Client: The target is an ATPase from Actinomycetes, possibly just one domain of it: MGTVVVIGDPGRVQGYALAGATIWPATDAETVRRAWSALDARTALVILTEAAAGSLTAEQRDGGPLTVVMPE

My starting nanobody, numbered sequentially along its chain, is: QVQLQESGGGLVQAGGSLRLSCAASGSTFSSYSMGWYRQAPGKLRELVAAINSSGNTYYADSVKGRFTISRDNAKNTVYLQMNSLKAEDTAVYYCNAVRLSPGGNPDYWGQGTQVTVSS

Backbone model:
């Protein structure tokens, strides 16, 4: 079974918990990088706010799970 | 409920090595992502290295090639091997554990261990 992880500011991300996603509130680059480093093989999809996506390099995103950036 | 205890810090000359250990007690260690942070006086705490439950690692650019994170799930311990130490590595080093969960992402912190690198 794969999980869906949503990373970004609390106001944008908390509602995804109602759909069963794992929420990682993150408002700065260090927190985003920690969250990214915690992803594991069970992660099927990562949803990022635009701000969270900006905290990761293209190399990091290419090496990780399937990733979608939510619209602003 | 995870309790973390760091050890292995101390005073070392530049160019030297130290190995930090972080022993975890409590819940299932193997499901946690483990990390090392450091904080020097007057600076923000920064993530130095992390290792997830699958063994995948992350390193800050400032330590790549010099530091190695590893874990021993049988001993519930994570290690940070620090080689080629520099004065700028002087800081309090903190162990951190976090697990991704639909009901929340519990995280835990150790008390920290001082590393001092002299010239």
């Amino acid at each position: 079974m794969g999980t869906v992880v949503v990373i970004g500011d609390p106001g944008r991300v908390q509602g995804y918990a109602l759909a069963g996603a794992t929420i990682w509130p993150a408002t700065d680059a260090e927190t985003v990088r920690r969250a990214w480093s915690a992803l594991d093989a069970r992660t099927a999809l990562v949803i990022l706010t635009e701000a969270a996506a900006g905290s990761l390099t293209a190399e990091q995103r290419d090496g990780g799970p399937l990733t979608v950036v939510m619209p602003e | 409920q995870v309790q973390l205890q760091e050890s292995g810090g101390g005073l070392v000359q530049a160019g030297g090595s130290l190995r930090l250990s972080c022993a975890a007690s409590g819940s299932t260690f193997s499901s946690y992502s483990m990390g090392w942070y450091r904080q020097a006086p007057g600076k923000l705490r920064e993530l130095v290295a992390a290792i997830n439950s699958s063994g995948n690692t992350y390193y800050a650019d400032s330590v790549k090639g010099r530091f190695t994170i590893s874990r021993d799930n049988a001993k519930n311990t994570v290690y940070l091997q620090m080689n080629s130490l520099k004065a700028e590595d002087t800081a309090v080093y903190y162990c951190n554990a976090v697990r991704l969960s639909p009901g929340g992402n519990p995280d835990y912190w150790g008390q920290g261990t001082q590393v001092t690198v002299s010239s």

How does it sit?

Consultant: It lies against a target helix and the neighboring strand and loop. On the helix, the target's R34 hydrogen-bonds to binder S33 and N96 and rests against framework residues Y37 and L47. In CDR2, N52 and S53 hydrogen-bond to the target's L39 backbone and D40. In CDR3, V98, L100 and N105 gather around the target's W24. All the structures and outcomes we discuss are computed, so they are plausible but unverified by measurement.

Client: What does S54T+N96S do in the first round?

Consultant: It comes out behind in the prediction. Binder S54 only grazes the target's D40 and A41, while N96 bonds to R34. A shorter serine may not reach that arginine, but the variant has no reliable pose, and the two mutations can't be separated.

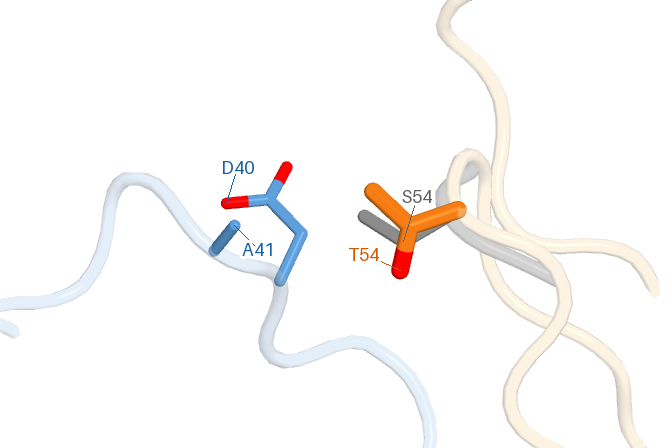
S54T overlaid on the earlier pose near target D40 and A41, with the old side chain gray, the new one orange and target residues blue. Here and below, any dashes link polar atoms that lie close in one sampled model; the description keeps to bonds found in a majority of the models.

Client: And N105S, in CDR3?

Consultant: That is predicted to diminish binding. N105 hydrogen-bonds to the backbone of target I23 and lies against W24. The serine variant finds no convincing placement, which suggests the amide's reach matters along this strand.

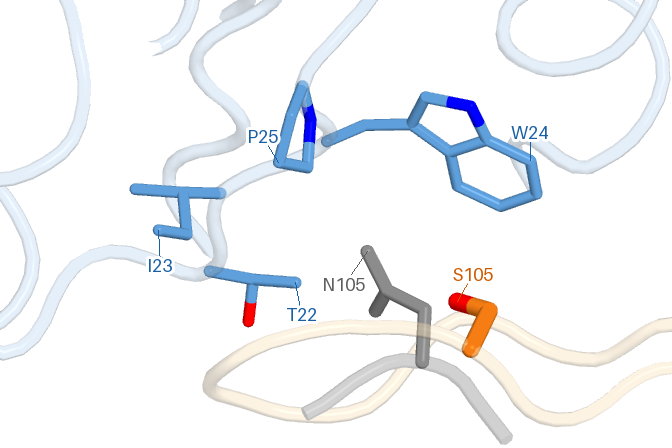
N105S beside target I23 and W24.

Client: What about S33V+N96Y?

Consultant: Expect a weaker binder, with an uncertain pose. Both original side chains bond to target R34. Valine has no hydroxyl to offer and tyrosine is much larger than asparagine, so either could be responsible.

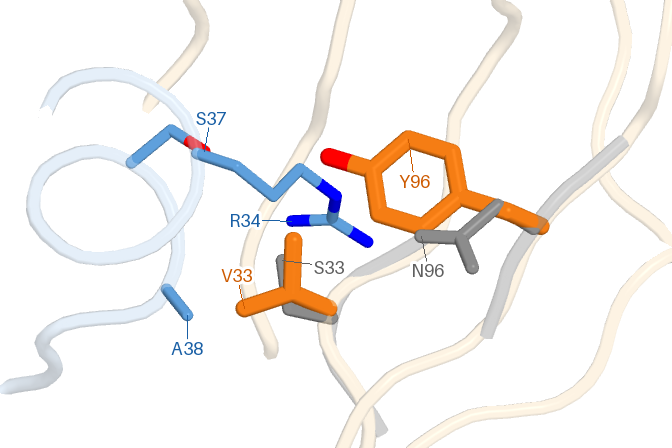
S33V+N96Y overlaid on the earlier pose near target R34, S37 and A38.

Client: How does N96H fare?

Consultant: It is about level in the prediction, so the starting design remains the running best. The nanobody docks differently, though: H96 bonds to and leans on target Y16, where N96 meets R34. The tie therefore doesn't show that histidine can do asparagine's job.

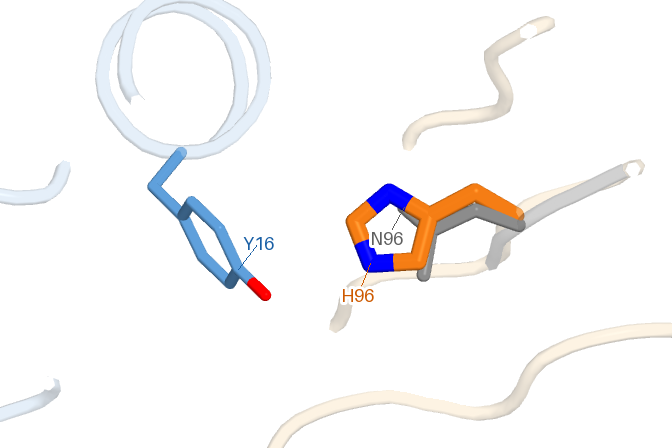
N96H near target Y16, with the old binder overlaid on the new pose.

Client: Next is N56R+V98L.

Consultant: This pair comes out ahead in the prediction and becomes the running best. In CDR3, V98 touches only target W24, whereas the longer leucine also reaches R34 and A38, bridging strand and helix. Binder L100 gives up contact with T22 and L39. In CDR2, neither N56 nor R56 touches the target consistently. Better packing is a plausible explanation, but neither mutation is tested alone.

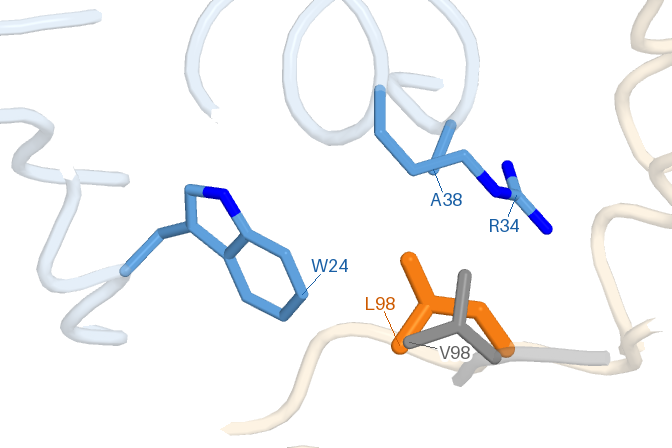
V98L among target W24, R34 and A38.

Client: On that background, what about S33T+L100Y?

Consultant: It falls far behind in the prediction, with no dependable pose. Binder L100 nestles among target W24, A35 and A38, where a tyrosine ring may not fit. Threonine adds a methyl group at position 33, close to R34 and A38, so crowding is possible there too.

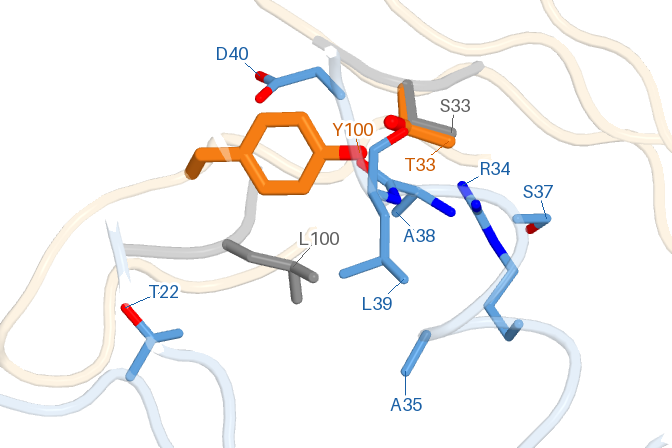
S33T+L100Y overlaid on the earlier pose near target R34, A35, A38 and L39.

Client: And S33T+N52T?

Consultant: Binding is predicted to drop sharply, and the placement is unclear. Binder N52 bonds to the target's L39 backbone, which a shorter, branched threonine might miss. S33T appears in both this round and the previous one, but never alone, so its share is unknown.

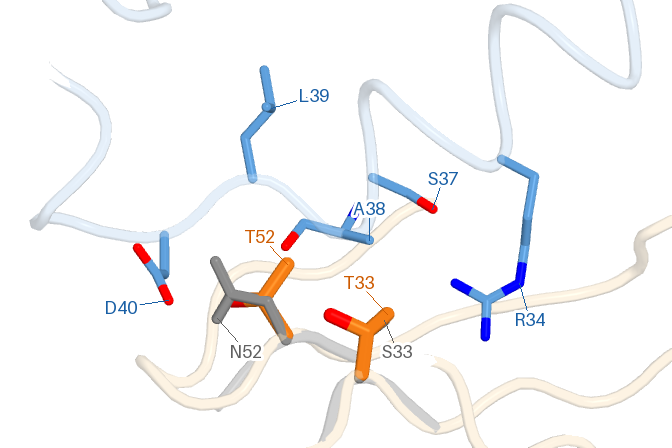
S33T+N52T overlaid on the earlier pose near target R34, A38 and L39.

Client: What happens with R56E?

Consultant: It is expected to be a much weaker binder, without a trustworthy pose. Binder R56 has no lasting partner on the target, so contacts don't explain this. Reversing the charge may have a longer-range effect, but that is an inference.

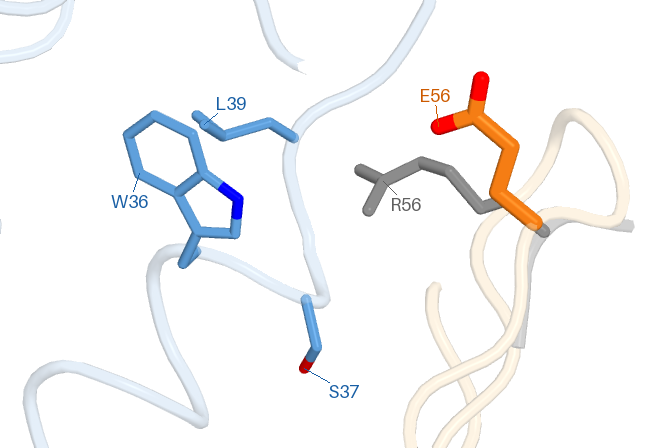
R56E near target W36, S37 and L39.

Client: How about N52Y?

Consultant: The prediction puts it far behind, and no clear pose emerges. Tyrosine replaces the compact amide that bonds to the target's L39 backbone. Together with the threonine variant, this suggests the spot suits asparagine's particular length and geometry.

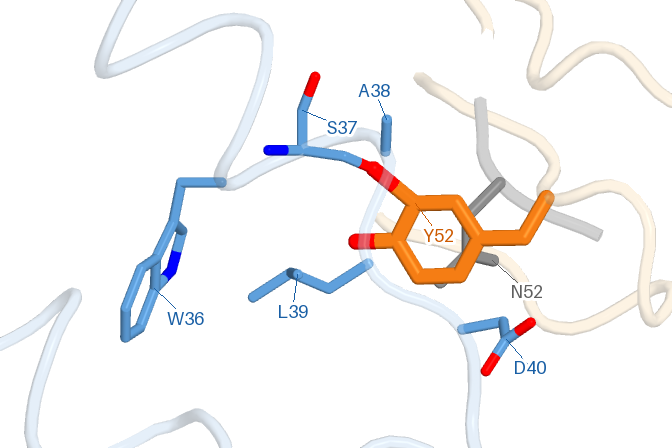
N52Y beside target A38, L39 and D40.

Client: What does S33R+L100W give?

Consultant: A weaker binder is expected, with its docking left unresolved. Arginine puts a long, positive side chain where serine bonds to the target's positive R34. Tryptophan puts a double ring where leucine meets W24, A35 and A38. Either could disrupt the fit.

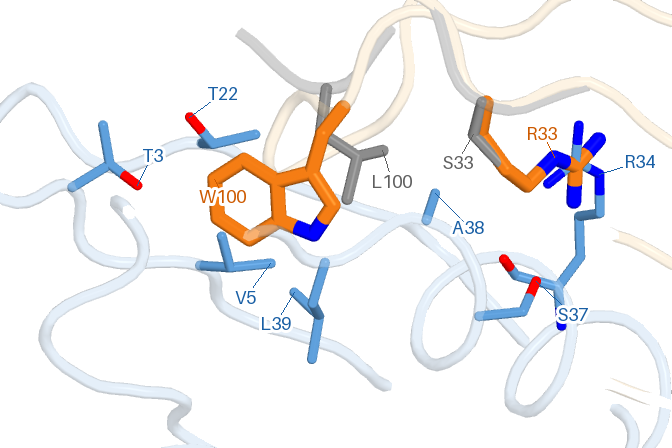
S33R+L100W overlaid on the earlier pose near target V5, R34, A38 and L39.

Client: And L100F+S101R, both in CDR3?

Consultant: They are predicted to diminish binding greatly, leaving no credible pose. Phenylalanine keeps position 100 hydrophobic but changes its shape against target W24, A35 and A38. Arginine adds bulk and charge where S101 just brushes T22. Their effects can't be told apart.

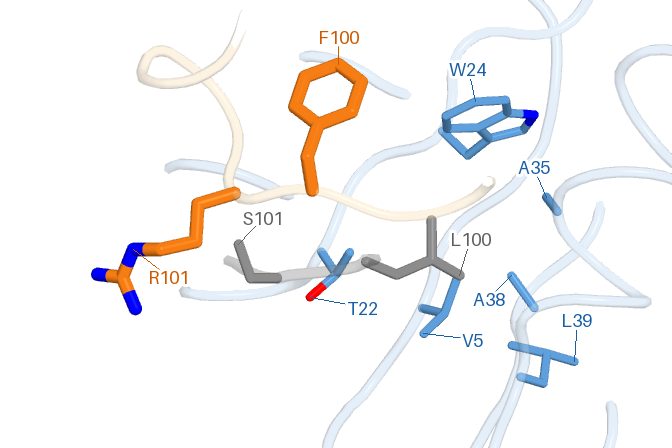
L100F+S101R overlaid on the earlier pose near target T22, W24, A35 and A38.

Client: What about L100K?

Consultant: It lands far behind in the prediction, with no settled placement. This single mutation brings a charge to the nonpolar patch formed by target W24, A35 and A38. Burying lysine without a partner is probably costly.

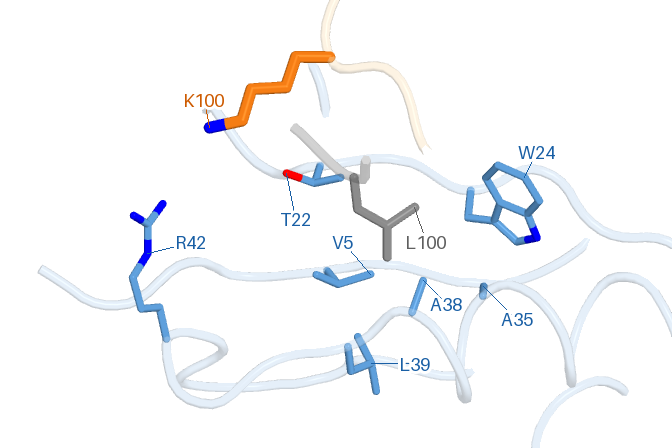
L100K near target W24, A35, A38 and L39.

Client: And L98Y?

Consultant: Expect a far weaker binder, whose pose can't be pinned down. Binder L98 fits among target W24, R34 and A38. That space accepts valine or leucine, but a rigid ring with a polar tip may be too much.

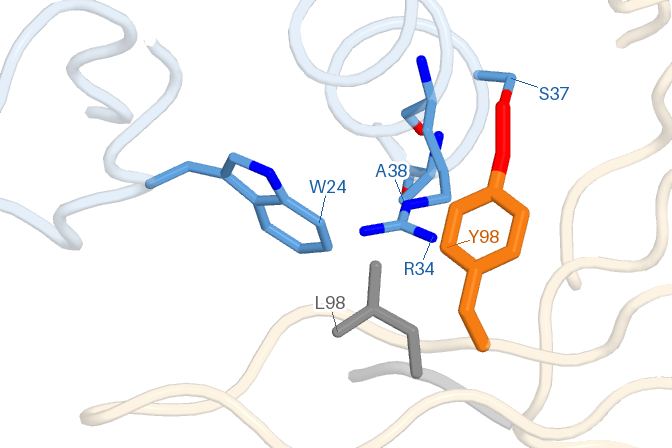
L98Y among target W24, R34 and A38.

Client: What is the result for Y58F+S101G?

Consultant: It is predicted to boost binding and becomes the running best. In CDR2, Y58 rests on target S37, while F58 also lies against R33, W36 and Q60. Losing the hydroxyl may let the ring settle closer. G101, like serine, only skims T22, though glycine could relax the loop, so the credit stays unassigned.

Elsewhere, binder S33 loses its hydrogen bonds to target R34 and L47 loses its packing there, while Y37 gains a hydrogen bond to it. Binder N52 now touches D40, and R99 comes near the target's similarly charged R42.

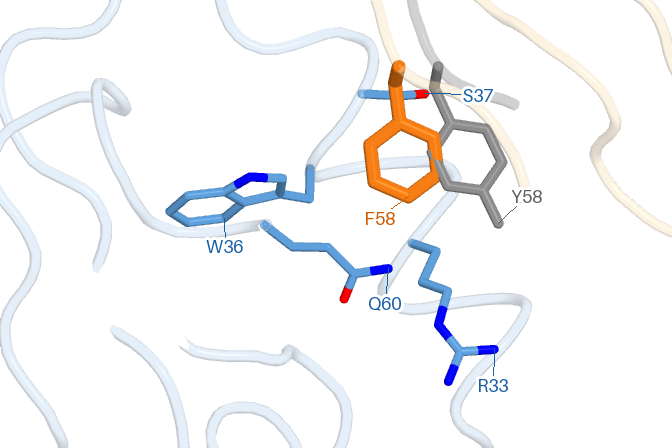
Y58F beside target R33, W36, S37 and Q60.

Client: With those carried forward, what about L100I?

Consultant: It comes out ahead in the prediction and takes over as the running best. Leucine here contacts target W24, A35, A38 and L39. Isoleucine keeps them all and adds V5, while binder L98 picks up R34 again. Size and hydrophobicity are essentially unchanged, so the different branching probably fills the pocket better.

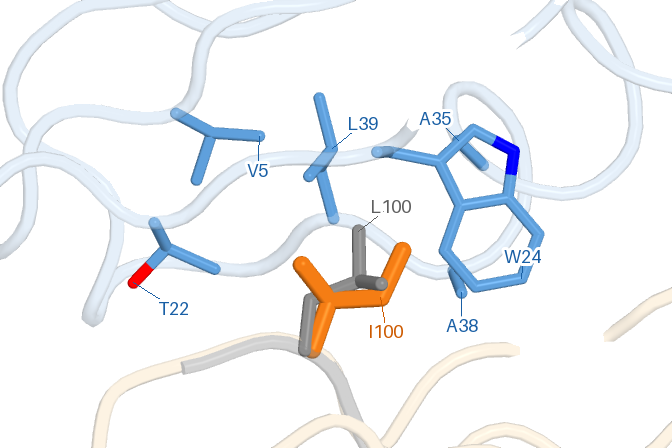
L100I among target V5, W24, A35, A38 and L39.

Client: And S31T, in CDR1?

Consultant: Predicted binding is essentially unchanged, so the running best keeps serine. S31 makes a backbone hydrogen bond to target R42, whereas T31 merely grazes D40. That bond seems to contribute little.

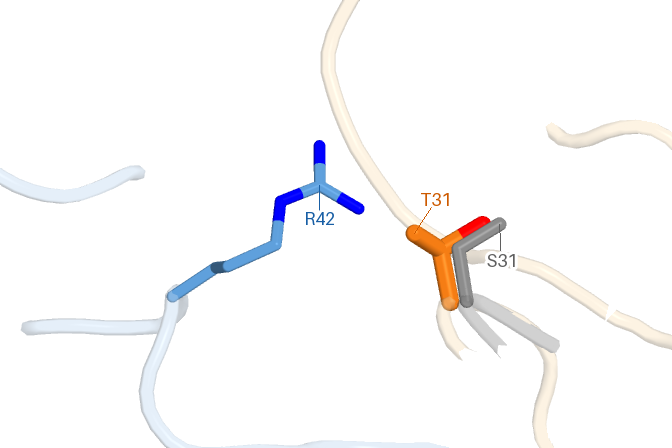
S31T near target R42.

Client: Which design is best overall?

Consultant: The one carrying N56R+Y58F+V98L+L100I+S101G: QVQLQESGGGLVQAGGSLRLSCAASGSTFSSYSMGWYRQAPGKLRELVAAINSSGRTFYADSVKGRFTISRDNAKNTVYLQMNSLKAEDTAVYYCNALRIGPGGNPDYWGQGTQVTVSS

It comes out far ahead of the start in the prediction, although its modelled interface is only moderately certain.

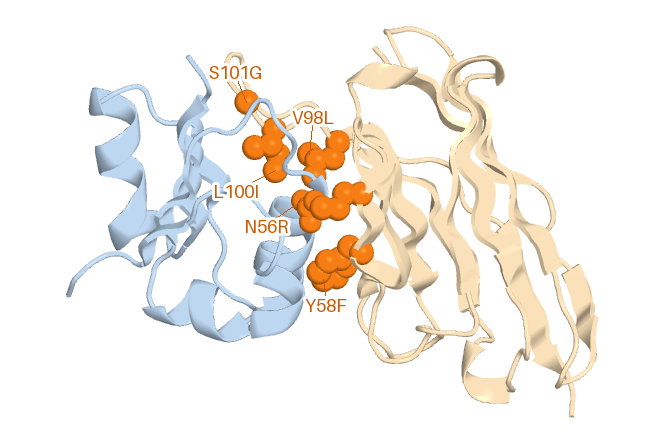
The final complex, with the target pale blue, the binder pale orange and side chains that differ from the start as orange spheres.

Client: So what does this target want from a binder?

Consultant: The predictions favor medium-sized aliphatic side chains between its helix and strands: leucine at binder position 98 and isoleucine at 100, around target W24 and A38. They also favor phenylalanine at 58 against the helix, with R56 and G101, though these and L98 all arrive in pairs.

Polar contacts surround that core. Binder N52 and N105 bond to the target's backbone, and S53 to D40. Target R34 takes hydrogen bonds from binder Y37 and N96, forms a salt bridge with D107 and lies against W109.

The predictions argue against tyrosine at 52 or 98, serine at 105, glutamate at 56 and lysine at 100. Aromatic rings at 100 and replacements for the small S33 also look unfavorable, though that evidence comes only from paired mutations.